# Minibinder mutations against a molybdate-binding protein

The starting design is an 87-residue minibinder that sits with helices 1 and 3 against its target, the substrate-binding protein of a molybdate ABC transporter.

Target sequence: MLKFLYVLVFIFLFTSSGWAKDVITVYCGAGMRKPMDKIGRAFEKKYGVSVRYNYAGSNTLLSQMELTRKGDCYMPGATMYIEKAKEKGFVDYEKPVAYHIPVIVVPEGNPANIKSLKDLIKPGVRVILGDPKACAIGKLGNKILKKNKIYKGVQKNVIAIAATVNELVVYMCMGQADASIIWKASLLGTEDKTDIIEIPKEENIIKVIPIGRLTFSKHKKIAKRFVDFVASSEGKNIFKECGFTAYPDPKYKK

Starting design: SRERLLRELRRLLAFFQRLQEFREKEKKKKKKKSSSSSSSSKKKNKKKKNGGGDDDEDDDDFLNGIEETIIRLKMRIQEILQKLMRS

The two are predicted to dock like this:
Amino acid sequence: MLKFLYVLVFIFLFTSSGWAKDVITVYCGAGMRKPMDKIGRAFEKKYGVSVRYNYAGSNTLLSQMELTRKGDCYMPGATMYIEKAKEKGFVDYEKPVAYHIPVIVVPEGNPANIKSLKDLIKPGVRVILGDPKACAIGKLGNKILKKNKIYKGVQKNVIAIAATVNELVVYMCMGQADASIIWKASLLGTEDKTDIIEIPKEENIIKVIPIGRLTFSKHKKIAKRFVDFVASSEGKNIFKECGFTAYPDPKYKK
Amino acid sequence: SRERLLRELRRLLAFFQRLQEFREKEKKKKKKKSSSSSSSSKKKNKKKKNGGGDDDEDDDDFLNGIEETIIRLKMRIQEILQKLMRS
């Protein structure tokens, strides 16, 4: 009787953990890896569905979807890419999740007394920018500077070009430049080494991060549930824990 | 142009030295924080048995950024040295 009880307990433990799980494939912009890895684990825990990510640039992901016509969800870095996907007939359900917000970053204490974008052109200000060919904040930072008609003036003050956001953050944390333009979310955990200067909405170019369900998904109900989970208060709280601002926010709402 | 290369080299070597010191300081800070300040976080080793508990602390963007910056500084320094040797 006792040996039979041990066998029953052993079978229960193995059978409860041995069930095959459904899998969804999510095309995701690389910039959202940190919150989306956490969300994927939370979704699996709650619904018993495995989430497999393909992380790449938003245009690369769109090309992969166009070529393969496979996958369940798409989270690009901006609504522009969801609109492109909708034009191709690839997305039939979508929700906004978070903002991706450029800010001016200075070393702690703001030694160069930078108060706005126009201060980046003052003589003697040392600016580091991202490489527009290597990282999205470099490309977007240049667009912001052009929008505000200060691009040429700021270029005179640029002392270095960084290939990644992480390199930009290190320069600023070590006071190697007086100012940069970096994603607000990328500064999480550096509050003791950097200060943020908000760029007014009218001077800025703020991205809304969406998620969409793919029309060629073989898991339409699960894919919709994933979109809703990411855009839920739980999903948005995970984005906030990773330094993002959840959509909507009155400060950034258009 | 040789004077400008030498000024840049001195600047990069000084930054490289400070960055290596900064890296060691940040590694000590992370080690100290993980061992002394948050014992309740350490108790989450039980999460590995639940089949989804990757430790989010494994992916440290700031320390990765330091290593990326070191690699790039080495490359820039090497490029300047090559230019100086050719001039």

Binder F15, L19 and F22 gather around target M174, while binder F62, I66 and T69 cover target V170. Around them, binder E26, K29, D61 and R72 form salt bridges with target K193, D192, K34 and E167, respectively. All structures and binding outcomes here are computed, not measured.

## 1. F15S/F22L

Binder F15 packs against target Y171, M174 and Q176, and binder F22 against M174 and K193. Predicted binding of F15S/F22L falls far below the starting design, which is kept. No reliable pose emerges. Removing both rings probably leaves M174 poorly covered.

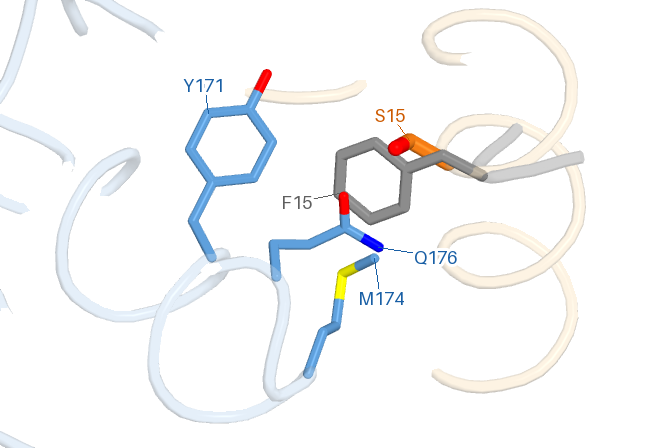
F15S beside target Y171, M174 and Q176, with the old side chain gray, the new one orange and target residues blue. The close-ups each come from a single predicted structure, whose polar contacts are dashed; the discussion ignores those that don't recur across predictions.

## 2. F15Q/F22M/E68D

The same two rings change, along with binder E68, which hydrogen-bonds to target T164. If these mutations are introduced, binding is expected to weaken sharply, so they are dropped. The pose is uncertain. Lost aromatic packing and aspartate's shorter reach could both contribute.

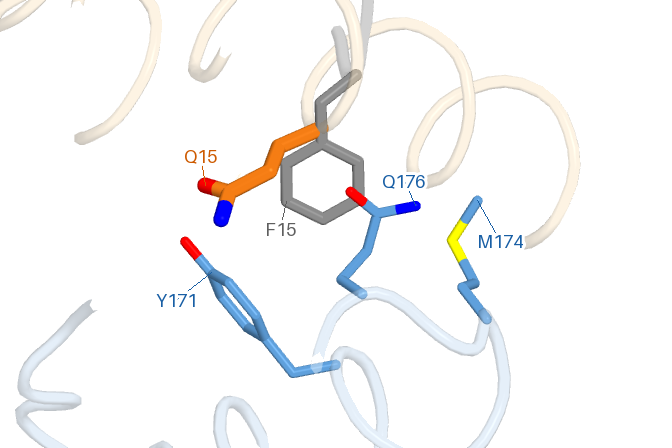
F15Q laid onto the earlier pose, with target Y171, M174 and Q176.

## 3. L19T/D56N

Binder L19 rests on target M174, while binder D56 has no steady partner. Introduced into the starting design, L19T/D56N produces a large predicted loss in binding and is discarded. The model cannot place the binder confidently. Threonine, smaller and more polar, may fill leucine's space poorly.

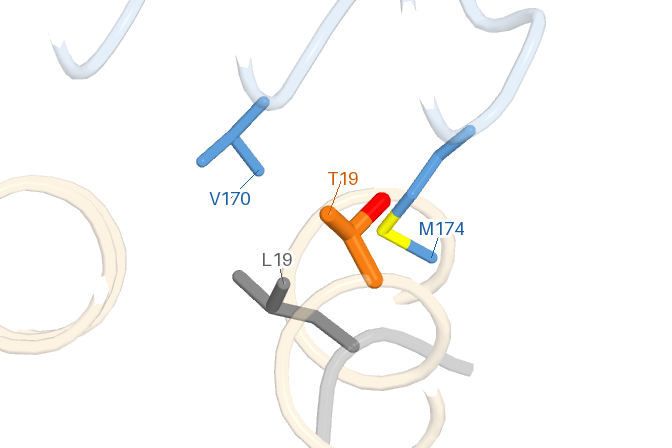
L19T laid onto the earlier pose, with target V170 and M174.

## 4. F15L/L19F

This design swaps two binder side chains that both touch target M174. Predicted affinity drops steeply, and the starting design stays. With no dependable pose the cause is unclear, but the unchanged composition suggests that shape matters beyond hydrophobicity.

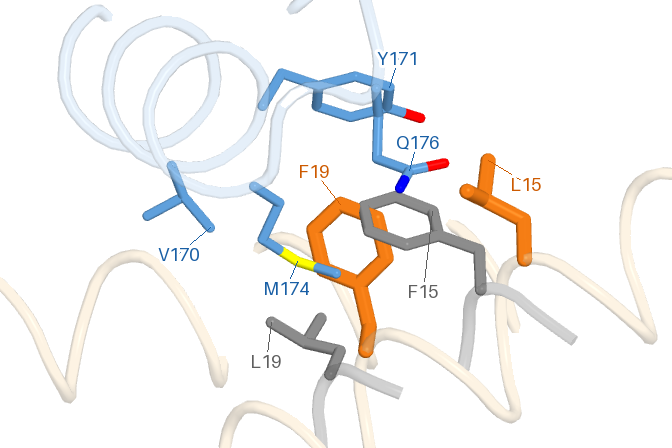
F15L and L19F with target V170, Y171, M174 and Q176.

## 5. D56Q/R76K

Neither binder D56 nor R76 contacts the target steadily. When both change, the modelled complex is about as tight as before, and neither mutation is kept. Binder Q56 finds no partner, K76 grazes target I161 and Y171, and binder T69 loses its packing on E167. These shifts appear to matter little overall.

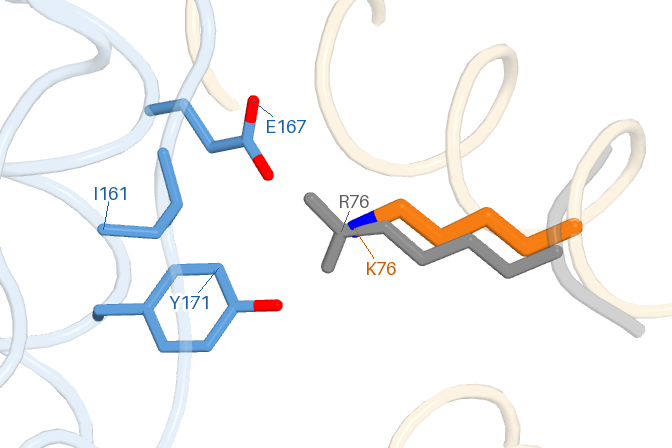
R76K with target I161, E167 and Y171.

## 6. F22Y/E26D/F62Y

Binder F22 and E26 both meet target K193, and binder F62 packs against V169, V170 and C173. The triple mutant shows diminished predicted binding and is set aside. Its pose is unreliable. The added hydroxyls may be awkward to bury, and aspartate may fall short of the lysine.

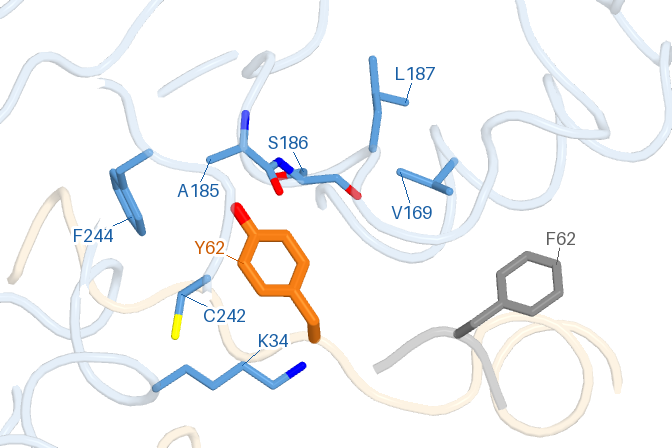
F62Y laid onto the earlier pose, with target residues including K34, V169, L187 and F244.

## 7. L19F/D56Q/F62M

Binder L19 touches target M174, F62 covers the V170 patch, and D56 has no regular contact. The prediction places this mutant below the starting design, which remains in place. No convincing pose results. Since D56Q is tolerated in design 5, the two hydrophobic replacements are the likelier cause.

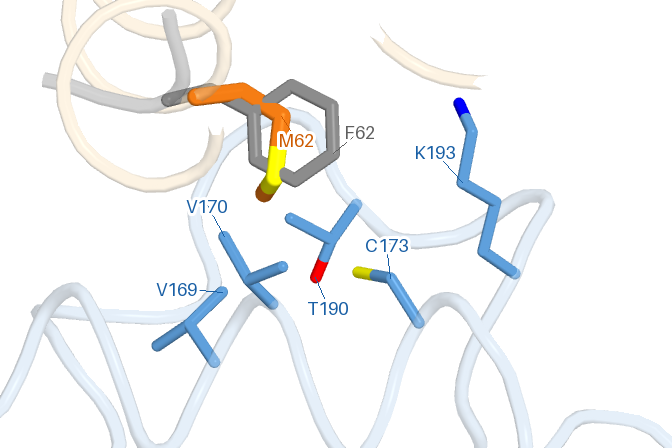
F62M laid onto the earlier pose, with target V169, V170, C173, T190 and K193.

## 8. L12H/S34R/L73T

Binder L12 and S34 lack steady target contacts, and L73 only brushes target Y171. If all three change, binding is predicted to improve, making this the best design so far. None of the new residues holds a target contact, and binder R72 loses its salt bridge to target E167, which now pairs with binder R76. The contacts do not clearly explain the gain.

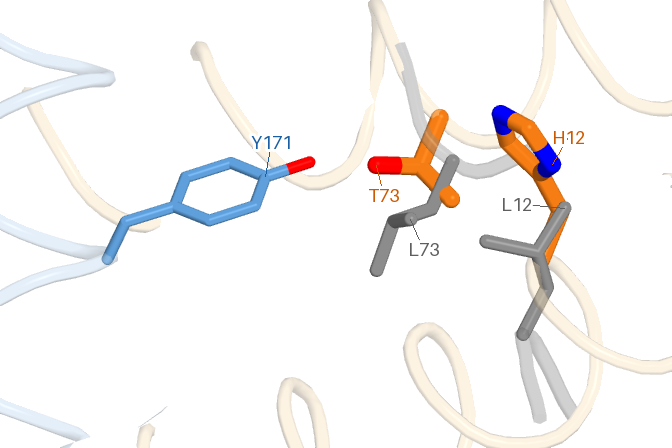
L73T and L12H, shown with target Y171.

## 9. F15H/D54H/R76A

Binder F15 packs on target Y171, M174 and Q176, loop residue D54 has no partner, and R76 pairs with target E167. Introduced into design 8, these mutations produce a predicted loss in binding and are dropped. Binder H15 retains Y171 and M174 but not Q176, H54 reaches target G189, and A76 touches nothing steadily. The missing salt bridge is one plausible cause.

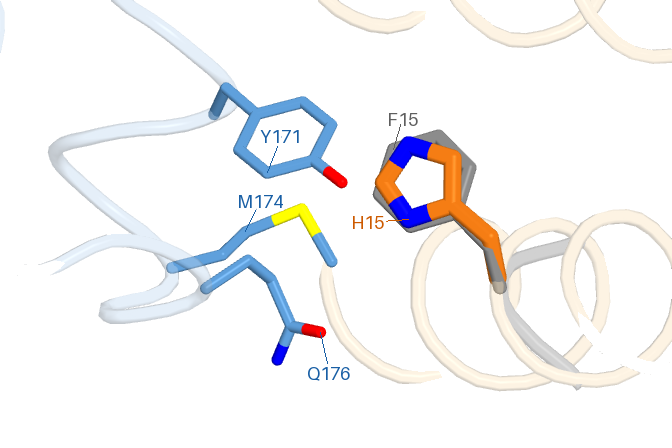
F15H with target Y171, M174 and Q176.

## 10. L19F/R76H

Binder L19 lies against target M174, and R76 bridges to E167. Computed affinity decreases greatly relative to design 8, which is retained. The pose is unresolved. Phenylalanine may fit leucine's site badly, and histidine, short and mostly uncharged, is a poor substitute in a salt bridge.

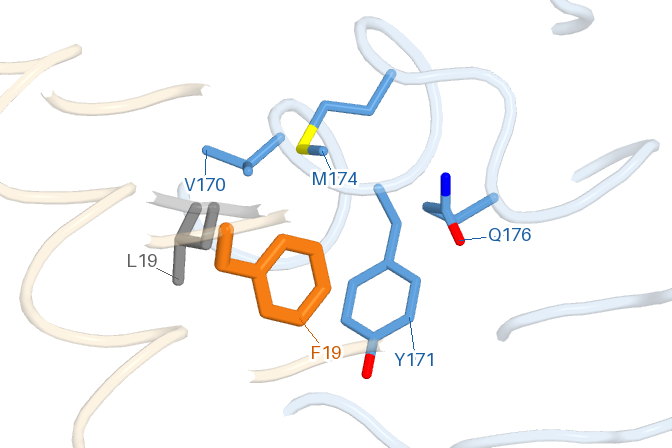
L19F with target V170, Y171, M174 and Q176.

## 11. L19M/D55N

Binder L19, the partner of target M174, changes together with D55, which has no lasting contact. The modelled complex is much weaker, so design 8 stays. Again no pose is trustworthy. Threonine, phenylalanine and methionine at 19 all accompany losses, suggesting a need for leucine's shape, although none is tested alone.

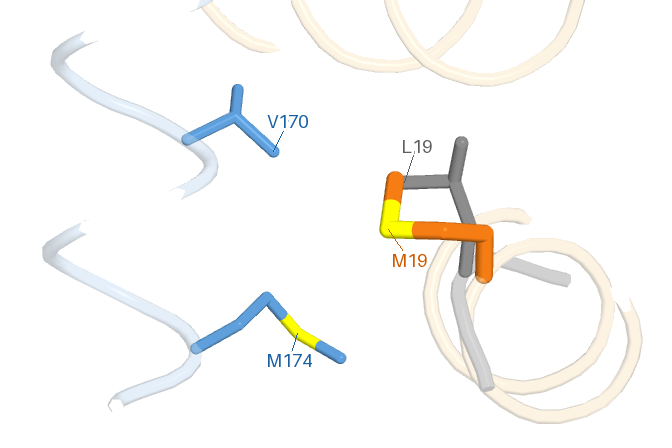
L19M with target V170 and M174.

## 12. G65A/T69V

Binder G65 barely reaches target N166 and V170, while T69 packs on E167 and V170. The double mutant shows enhanced predicted binding and becomes the best design so far. Binder A65 now packs on N166, and V69 keeps threonine's partners. Alanine's methyl may fill a gap and steady the helix, though the two mutations' effects cannot be separated.

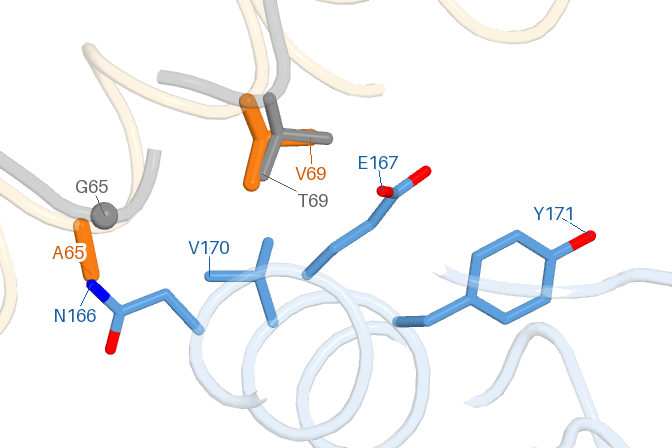
T69V and G65A with target N166, E167, V170 and Y171.

## 13. F15Q/D54E/E68M

In design 12, binder F15 packs on target Y171 and M174, D54 pairs with target R41, and E68 hydrogen-bonds to T164 and N166. Predicted binding places the mutant about level with design 12, which is kept.

Binder Q15 leaves M174 but still packs on Y171 and hydrogen-bonds to Q176, while E54 and M68 lose their partners. Binder V69 gains target N166 and Y171, and binder R18, D58 and R72 lose links to target Q176, K38 and A163. The new contacts may offset these losses. Position 15 evidently can do without a ring, at least here, where F22 remains.

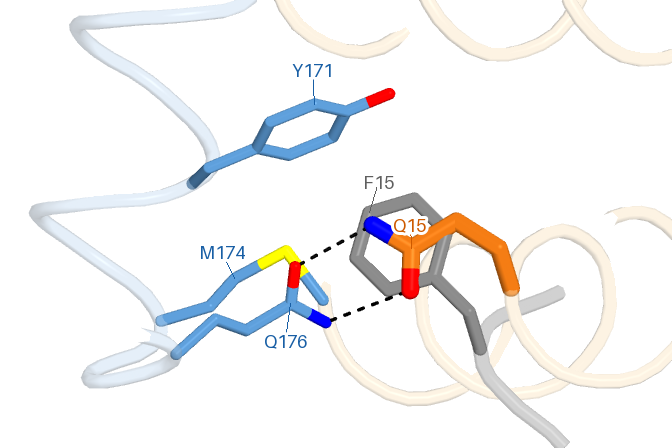
F15Q with target Y171, M174 and Q176.

## 14. R18W/D58L

Binder R18 hydrogen-bonds to and packs on target Q176, and binder D58 bridges to target K38. If both are replaced, binding is expected to weaken, so design 12 stands. Binder W18 packs on M174 and Q176, L58 lies on target L188 and G189, binder E57 takes over K38, and binder R72 gains T164. The extra packing perhaps fails to repay the lost polar interactions.

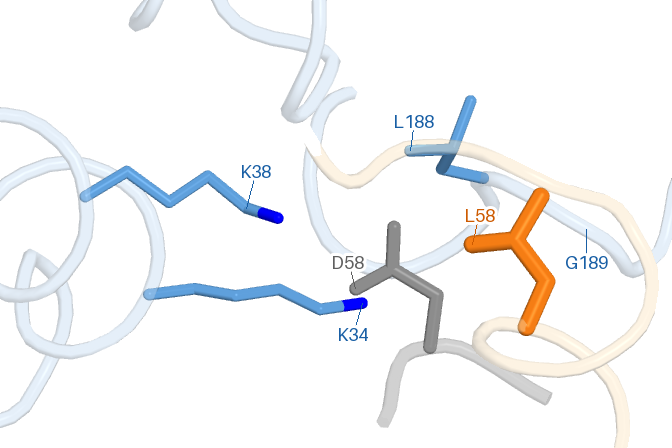
D58L with target K34, K38, L188 and G189.

## 15. D58N/V69T

Binder D58 pairs with target K38, and V69 packs on E167 and V170. Introduced into design 12, D58N/V69T produces a predicted gain in binding and is carried forward. Binder N58 packs on target L188, E57 engages K34 and K38, T69 adds Y171, and E68 adds packing on T164.

As in design 14, E57 inherits the K38 bridge, but here position 58 stays polar and R18 remains, which may explain the difference. The return to threonine also hints that G65A drives the gain in design 12.

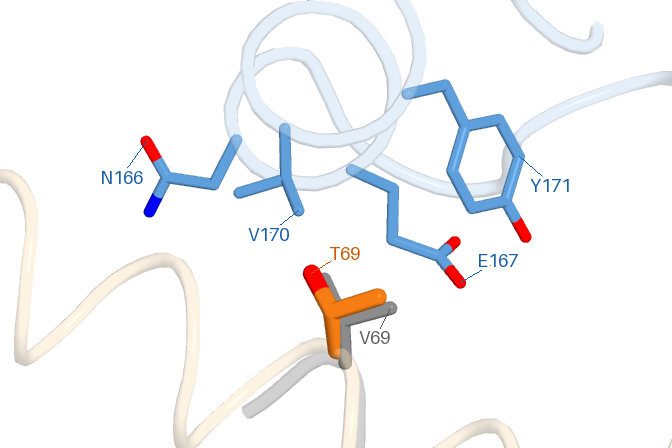
V69T with target N166, E167, V170 and Y171.

## What the target wants

Design 15 is the best overall, with a confidently modelled interface and far better predicted binding than the start. It carries L12H, S34R, D58N, G65A and L73T.

Final design: SRERLLRELRRHLAFFQRLQEFREKEKKKKKKKRSSSSSSSKKKNKKKKNGGGDDDENDDDFLNAIEETIIRTKMRIQEILQKLMRS

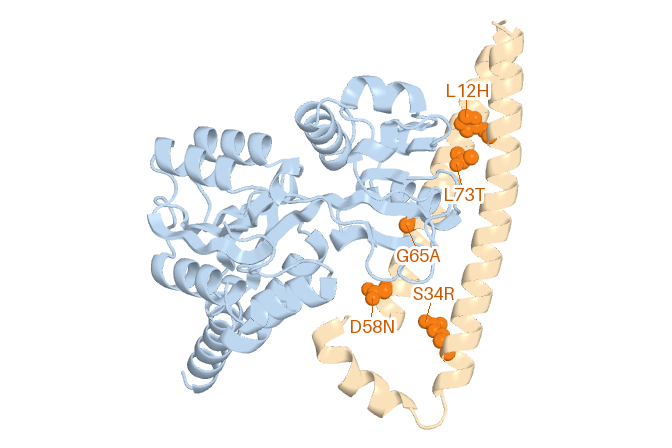
The final complex, with the target pale blue, the binder pale orange and side chains that differ from the start as orange spheres.

The predictions favor a closely fitted hydrophobic center: binder L19 and F22 on target M174, and binder F62 and I66 on target V170. Position 15 suits phenylalanine, though glutamine is tolerated in one setting. Small side chains fit along helix 3, with alanine at 65 against target N166 and threonine or valine at 69.

Around this center, they favor polar partners. Binder E26, E57 and D61 meet target K193, K38 and K34, while binder K29 and R76 meet target D192 and E167. Binder R18 hydrogen-bonds to target Q176, and N58 rests on L188.

The changes to avoid are replacing binder L19, F22 or F62, removing the charge at 76 once it pairs with target E167, and making 18 and 58 hydrophobic together. Every design carries several mutations, so these single-position preferences remain inferences.